# Fitting a nanobody to the helices and strand of a Bordetella monooxygenase

A surface that mixes oily side chains, charges and exposed backbone poses a problem of compromise. A partner must cover the nonpolar parts without crowding them, and repay any polar group it strips of water. Such a site, built from helices, a loop and a strand, occurs on the antibiotic biosynthesis monooxygenase of Bordetella, the target here.

Target sequence: MALHVIASFAARPESFKQVRELLISLIEPIRQDPGCIQCDLVTSADRPLELLFVEQWRGAPELERHLADPGIASVVQQAAPMLARPFSLERFTPVG

Starting nanobody: EVQLVESGGGLVQAGGSLRLSCVASGITISGILMAWYRQPPGNERDWVATILLKNTYYADSVKGRFTVSRDNAKNTLYLQMNSLEPEDTATYYCWDSQYKIWGQGTLVTVSS

A model of the two together, with the target as the first chain:
Amino acid sequence: MALHVIASFAARPESFKQVRELLISLIEPIRQDPGCIQCDLVTSADRPLELLFVEQWRGAPELERHLADPGIASVVQQAAPMLARPFSLERFTPVG
Amino acid sequence: EVQLVESGGGLVQAGGSLRLSCVASGITISGILMAWYRQPPGNERDWVATILLKNTYYADSVKGRFTVSRDNAKNTLYLQMNSLEPEDTATYYCWDSQYKIWGQGTLVTVSS
């Protein structure tokens, strides 16, 4: 069953460019993961310092293996001190 | 209602240890990102540690001294703090990624 994920990174204004470049570096590696159906990095038109990964995964086991990847851990550790509020990761099941 | 309640803070001498607890209710914490932050007196909240599934992440200032963990059966997040320094004096908060709420905090004071 496909799993939808939204991961939110709200950058501090002075760190926005660094956070953006860091997250951009994850796009292609995530897309190459065989469990990844879709991965887009977007920004909010209304909250331009907020960067969101919008993802679909084949299932929970595939997402869990991805999240255990040391490369993902490294990016999360680098981004965390540059955020205005804690980053989040939410999982969704489609209803339509 | 989702609540996070921190406890275990107190006064401790430099070099000492404390274990903080964050008990969650209204939410199951086993599969979500949980974090510890701290707010030193007169300063902004600083990130301390994050746990996501089996992975843990630490601020450079606490790496090697602090350990974040959780007990799924007790629905409780822990922060083990060793080799405490006066600079660790702060109110410590837990945070959850599902509902994006903070606990009320627990004060840790490290005396020299």

All structures and binding effects described here were computed, and none was measured. Residues are numbered sequentially along each chain, without an antibody numbering scheme. Every substitution was made in the binder and judged against the working design, the best obtained up to that round.

## Lys54Gly, Asn55Ala and Trp95Tyr

In CDR2, Lys54 had no steady contact and Asn55 lay against target Ala68, while Trp95 in CDR3 covered target Pro86 and Ser88. In the variant with glycine, alanine and tyrosine at these positions, predicted binding was much stronger, and it became the working design.

Ala55 met target Leu67, Tyr95 kept only Pro86, and Gly54 made no lasting contact. Smaller residues may have let CDR2 settle against the helix, although no single substitution could be credited.

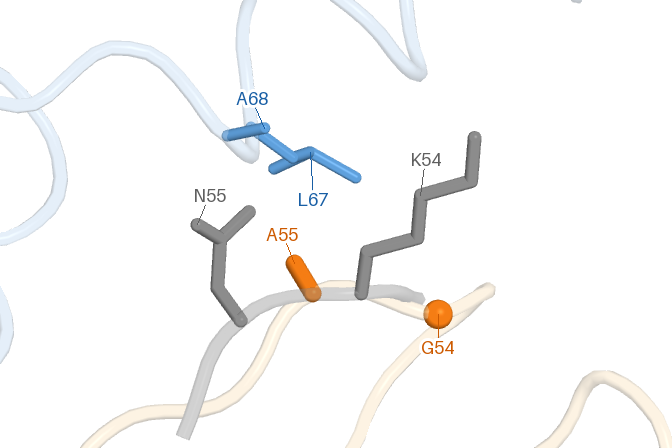
Asn55Ala and Lys54Gly beside target Leu67 and Ala68, with old side chains gray, new ones orange and target residues blue. Here and below, any dashes link polar atoms that lie close in one sampled model; a bond that most other predictions lack is treated as absent in the text.

## Leu52Val

Leu52 in CDR2 touched target Leu67 and Leu89. For the binder carrying valine, the computed association was strongly favored, and the substitution was kept.

Val52 retained only Leu89. Binder Leu53 also left Leu67, and binder Gly31 lost its backbone hydrogen bond to target Arg91. These losses did not explain the gain, though the shorter side chain may have eased crowding.

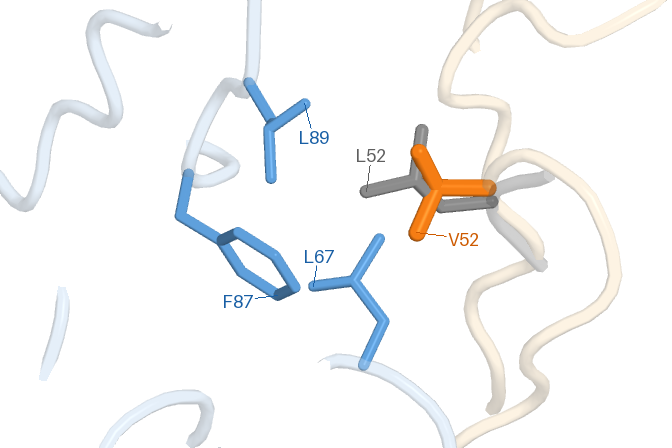
Leu52Val with target Leu67, Phe87 and Leu89.

## Leu53Ile and Tyr95Phe

Leu53 rested on target Leu63, Glu64 and Arg91, and Tyr95 on Pro86. Owing to the paired substitutions, the modelled complex weakened greatly.

Phe95 still met Pro86, but Ile53 lost Leu63. Branching nearer the backbone may have shortened its reach, a loss apparently not offset by a regained salt bridge between binder Lys100 and target Glu90.

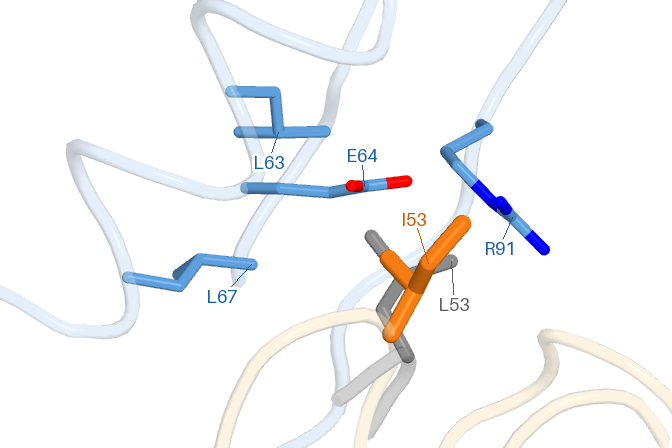
Leu53Ile with target Leu63, Glu64, Leu67 and Arg91.

## Thr56Leu and Tyr95Trp

Thr56 in CDR2 grazed target Gln77, and Tyr95 touched only Pro86. The complex bearing leucine and tryptophan was predicted to be tighter, and both were carried forward.

Leu56 remained peripheral, whereas Trp95 spanned target Pro86, Phe87 and Ser88. Binder Gly54 gained a backbone hydrogen bond to target Glu64, Leu33 reached target Leu89, and Val52 moved from Leu89 to Leu67. The broad indole ring plausibly helped, but its share was not isolated.

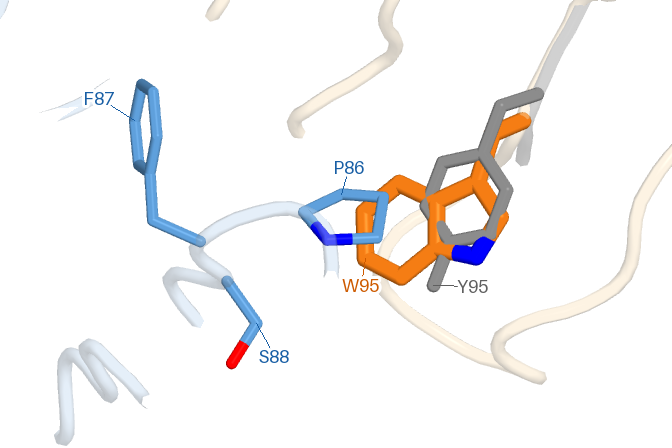
Tyr95Trp with target Pro86, Phe87 and Ser88.

## Ala55Asp

Ala55 nestled against target Leu67. In the aspartate variant, predicted binding was far weaker.

No reliable binding geometry emerged. A carboxylate is costly to dehydrate against leucine, and target Glu64 nearby may have repelled it.

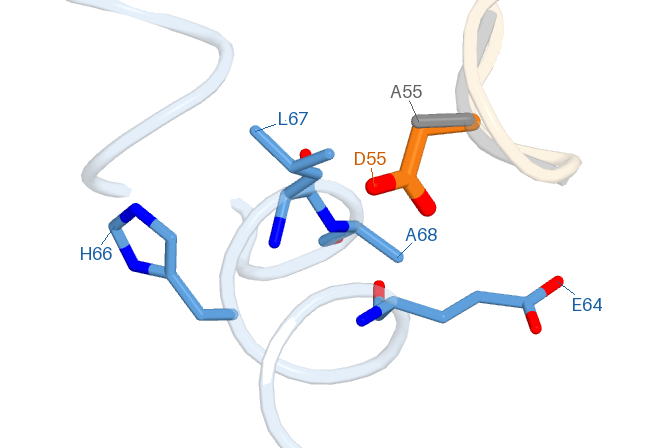
Ala55Asp, laid onto the earlier pose, near target Glu64, Leu67 and Ala68.

## Ser97Pro

Ser97 in CDR3 touched target Ser88 and hydrogen-bonded to the backbone of Leu89. With proline there, the computed association was heavily disfavored.

Pro97 met Phe87 and Ser88 and made a backbone-to-backbone bond with Leu89, but the binder shifted, and its Leu33 lost Ser88 and Leu89. The rigid ring probably forced a poorer fit along the strand.

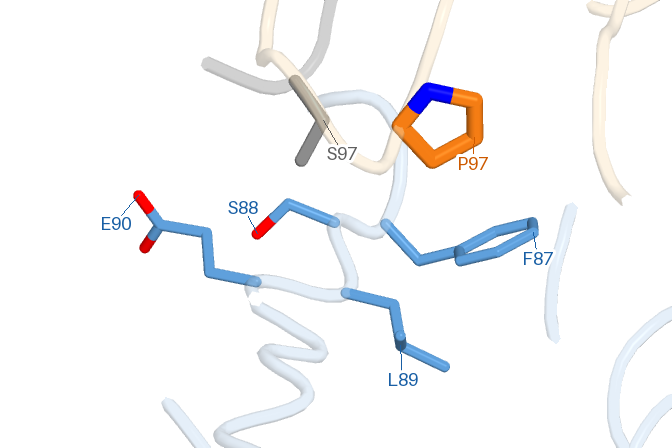
Ser97Pro along target Phe87, Ser88, Leu89 and Glu90.

## Gly31Tyr, Leu53His and Tyr58Ser

Gly31 in CDR1 skimmed target Arg91, Leu53 touched Leu63 and Glu64, and the backbone of Tyr58 in CDR2 bonded to Gln77. Together the substitutions loosened the modelled complex considerably.

Tyr31 and Ser58 behaved like their predecessors. His53 traded Leu63 for Arg91, and the Gly54 bond to target Glu64 vanished, suggesting that a polar ring replaced leucine poorly.

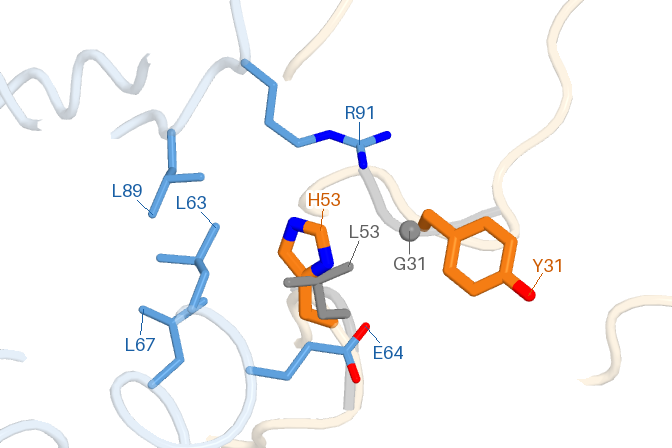
Leu53His and Gly31Tyr with target Leu63, Glu64 and Arg91.

## Ile32Val, Leu56Asn and Tyr57Lys

Ile32 and Leu56 only brushed target Arg91 and Gln77, respectively. Tyr57 in CDR2 lay among target Ala73, Val76, Gln77 and Phe87 and hydrogen-bonded to the backbone of Leu67. The complex bearing all three substitutions was expected to be much looser.

Its arrangement was uncertain. Putting a charge in the ring's largely nonpolar seat was the likeliest cause.

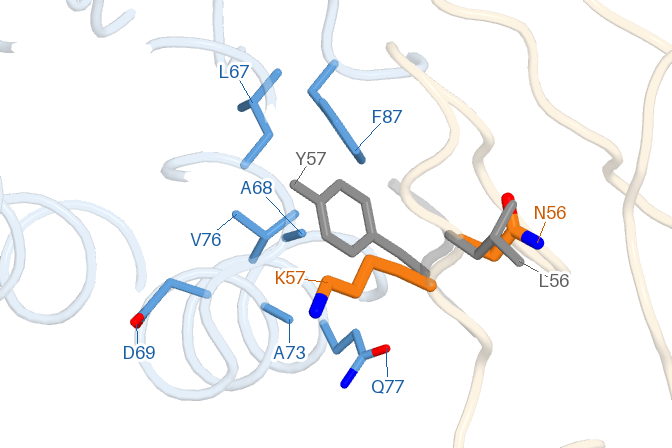
Tyr57Lys and Leu56Asn, laid onto the earlier pose, near target Leu67, Val76, Gln77 and Phe87.

## Trp95Leu

Trp95 covered target Pro86, Phe87 and Ser88. In the leucine variant, predicted binding was weaker.

Leu95 reached only Pro86, and both the Ser97 hydrogen bond and the Lys100 salt bridge to the target disappeared. The indole's breadth probably helped seat the rest of CDR3.

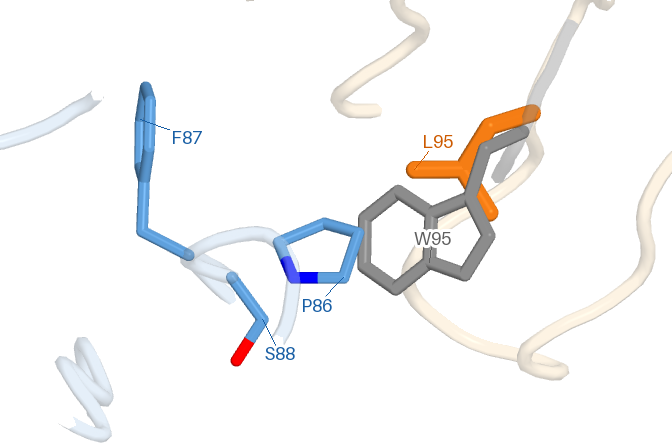
Trp95Leu with target Pro86, Phe87 and Ser88.

## Gly54Lys and Ala55Asn

Gly54 bonded through its backbone to target Glu64, and Ala55 touched Leu67. For the binder with both starting residues restored, the computed association was strongly disfavored.

The model gave no dependable placement. The result supported a preference for small residues in this pair, without separating the two positions.

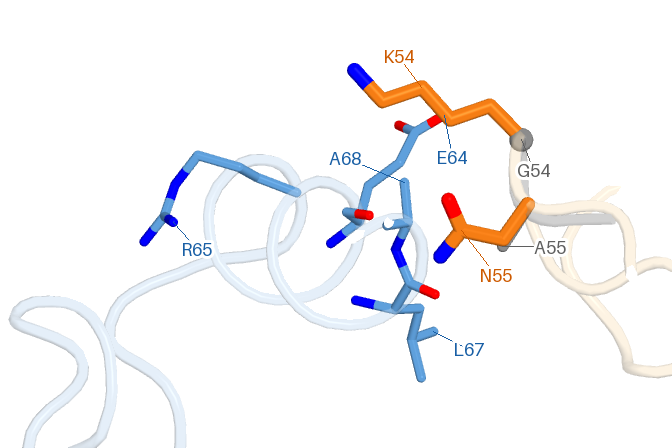
Ala55Asn and Gly54Lys, laid onto the earlier pose, near target Glu64, Leu67 and Ala68.

## Leu53Glu, Tyr57Phe and Tyr99Asp

Leu53 touched target Leu63 and Glu64, Tyr57 held its seat between Leu67 and Phe87, and Tyr99 in CDR3 had no persistent partner. With these substitutions, the modelled complex weakened sharply.

Glu53 formed a salt bridge with target Arg91 but sat near the like charge of Glu64. Phe57, lacking a hydroxyl, lost the Leu67 hydrogen bond and also left Phe87, while Asp99 stayed unengaged. Either the repulsion or the missing bond could have been costly.

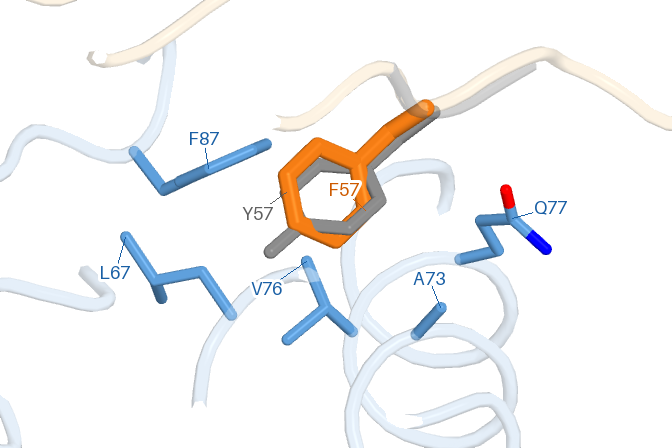
Tyr57Phe with target Leu67, Ala73, Val76, Gln77 and Phe87.

## Leu33Phe and Thr50Ala

Leu33 in CDR1 lay along target Phe87, Ser88 and Leu89, and Thr50 in CDR2 also met Phe87. The complex bearing this pair was predicted to be far looser.

Phe33 kept only Phe87, and Ala50 lost contact. A larger residue beside a smaller one apparently failed to reproduce the original shape.

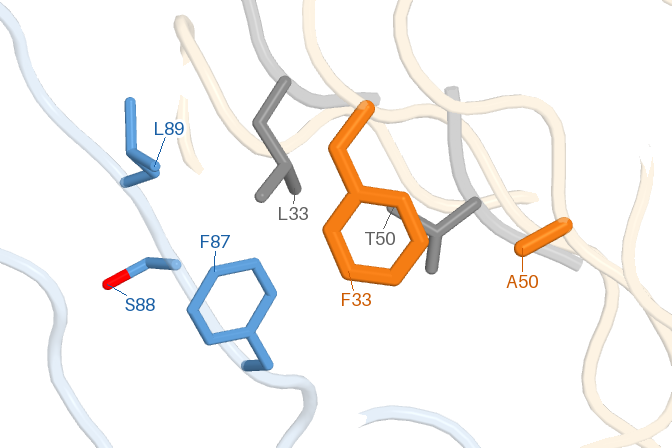
Leu33Phe and Thr50Ala with target Phe87, Ser88 and Leu89.

## Tyr57Thr

Tyr57 linked the backbone of target Leu67 to Ala73, Val76, Gln77 and Phe87. In the threonine variant, predicted binding was much weaker.

No convincing pose remained. Threonine has a hydroxyl too, but presumably lacked the length to deliver it and the ring to fill the space.

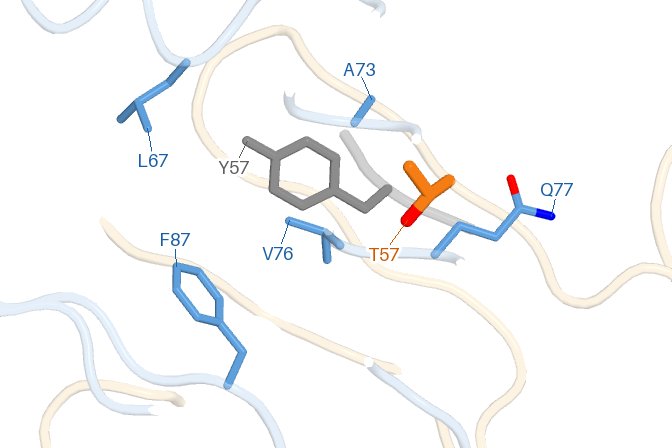
Tyr57Thr with target Leu67, Ala73, Val76, Gln77 and Phe87.

## Gly54Asn and Ala55Leu

Gly54 and Ala55 adjoined target Glu64 and Leu67. With asparagine and leucine there, the computed association was heavily disfavored.

The binder's position was unresolved. Although leucine suits a nonpolar neighbor, the enlarged pair may not have fitted against the helix.

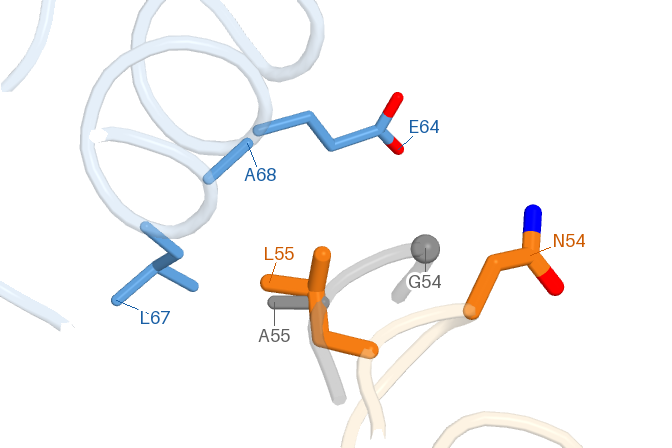
Ala55Leu and Gly54Asn near target Glu64, Leu67 and Ala68.

## Leu33Lys, Gly54Phe and Tyr58His

Leu33 covered target Phe87 through Leu89, while Gly54 and Tyr58 made backbone bonds to Glu64 and Gln77. Owing to the three substitutions, the modelled complex weakened greatly.

No trustworthy structure resulted. A buried charge at 33 and bulk at 54 were both plausible causes.

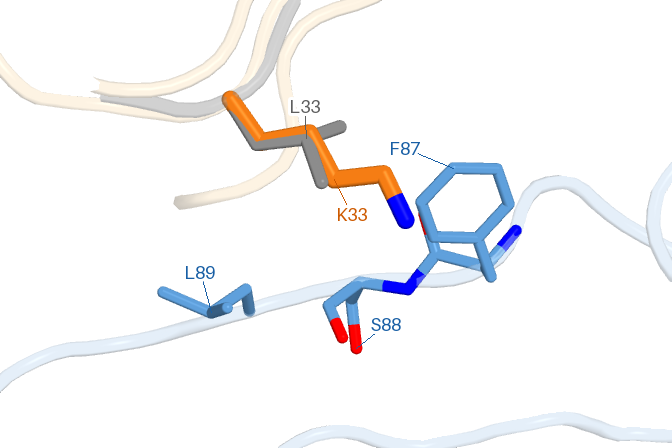
Leu33Lys, laid onto the earlier pose, with target Phe87, Ser88 and Leu89.

## Gly54Asn and Tyr57Thr

Gly54 and Tyr57 hydrogen-bonded to target Glu64 and Leu67, respectively. The complex bearing both substitutions was expected to be much looser.

The pose was again doubtful. Tyr57Thr had done as much alone, so little could be inferred about Asn54.

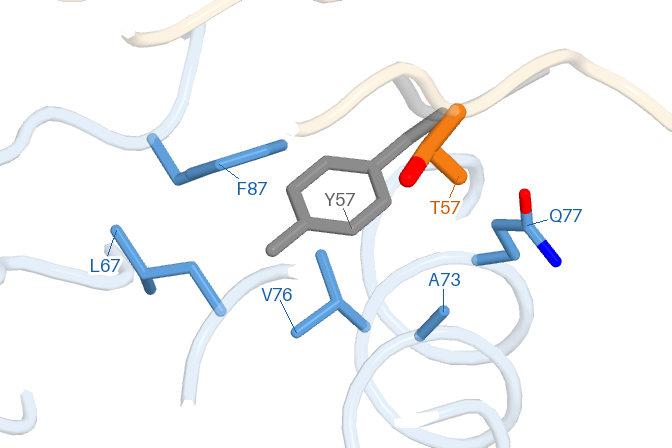
Tyr57Thr, laid onto the earlier pose, with target Leu67, Val76 and Phe87.

## Gly31Met and Leu53Val

Gly31 lay at the fringe of target Arg91, and Leu53 against Leu63 and Glu64. In this variant, predicted binding was far weaker.

Met31 gained a backbone bond to Arg91, but Val53 lost Leu63 and the Gly54 bond disappeared. Every replacement of Leu53 had lost Leu63, which suggested that this contact mattered, though each came with other substitutions.

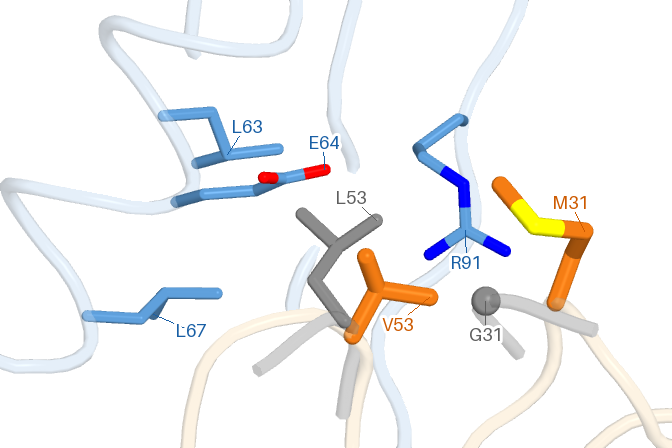
Leu53Val and Gly31Met with target Leu63, Glu64 and Arg91.

## Gly54Leu, Ala55Asp and Tyr58Ile

These binder positions met target Glu64, Leu67 and Gln77, respectively. For the binder carrying all three substitutions, the computed association was strongly disfavored.

No clear binding mode appeared. Ala55Asp had sufficed for that earlier, obscuring the other effects.

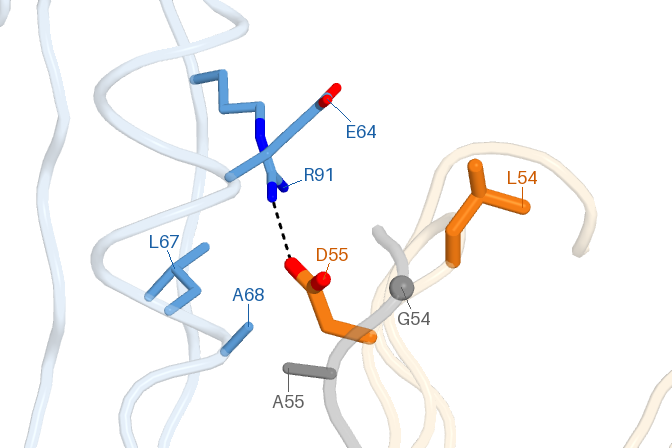
Ala55Asp and Gly54Leu near target Glu64, Leu67 and Ala68.

## Trp95Ile and Gln98Tyr

Trp95 spanned target Pro86 through Ser88, and Gln98 in CDR3 hardly reached Glu90. With isoleucine and tyrosine, the modelled complex weakened sharply.

Tyr98 settled against Glu90, but Ile95 kept only Pro86, and the Gly54 bond was lost. As with leucine, an aliphatic side chain seemed too small to replace the indole.

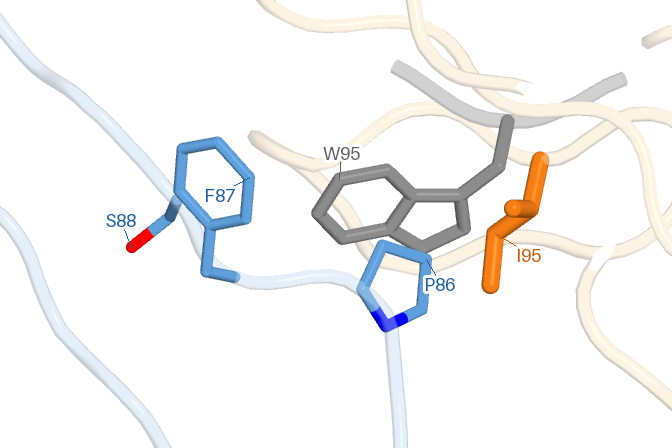
Trp95Ile with target Pro86, Phe87 and Ser88.

## What the site asks of a binder

The best design came from the fourth round and carried Leu52Val, Lys54Gly, Asn55Ala and Thr56Leu, with Trp95 restored. It had a confidently modelled interface and was predicted to bind far better than the starting nanobody.

Final sequence: EVQLVESGGGLVQAGGSLRLSCVASGITISGILMAWYRQPPGNERDWVATIVLGALYYADSVKGRFTVSRDNAKNTLYLQMNSLEPEDTATYYCWDSQYKIWGQGTLVTVSS

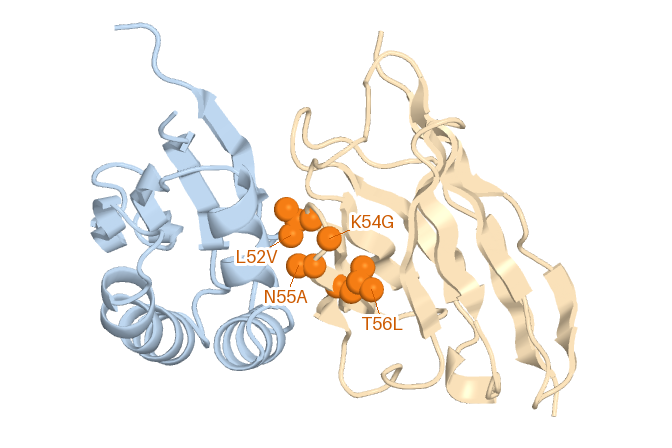
The final complex, with the target pale blue, the binder pale orange and side chains that differ from the start as orange spheres.

Against the target's helices, the predictions favored a compact CDR2: valine at 52 and alanine at 55 against Leu67, glycine at 54 bonding to Glu64, and leucine at 53 reaching Leu63. Position 57 was best served by tyrosine, whose ring filled a largely nonpolar seat while it hydrogen-bonded to the target's backbone.

Along target Pro86 through Glu90, they favored the binder's broad Trp95, the close-fitting Leu33 and Thr50, and a hydrogen-bonding Ser97. Framework Tyr37, Trp47 and Trp102 and the Lys100 salt bridge added contacts but were never varied.

The predictions argued against acid at 55, bulk in the 54–55 pair, a short side chain at 57, aliphatic residues at 95 and proline at 97. New salt bridges or hydrogen bonds did not rescue variants that gave up the close nonpolar fit.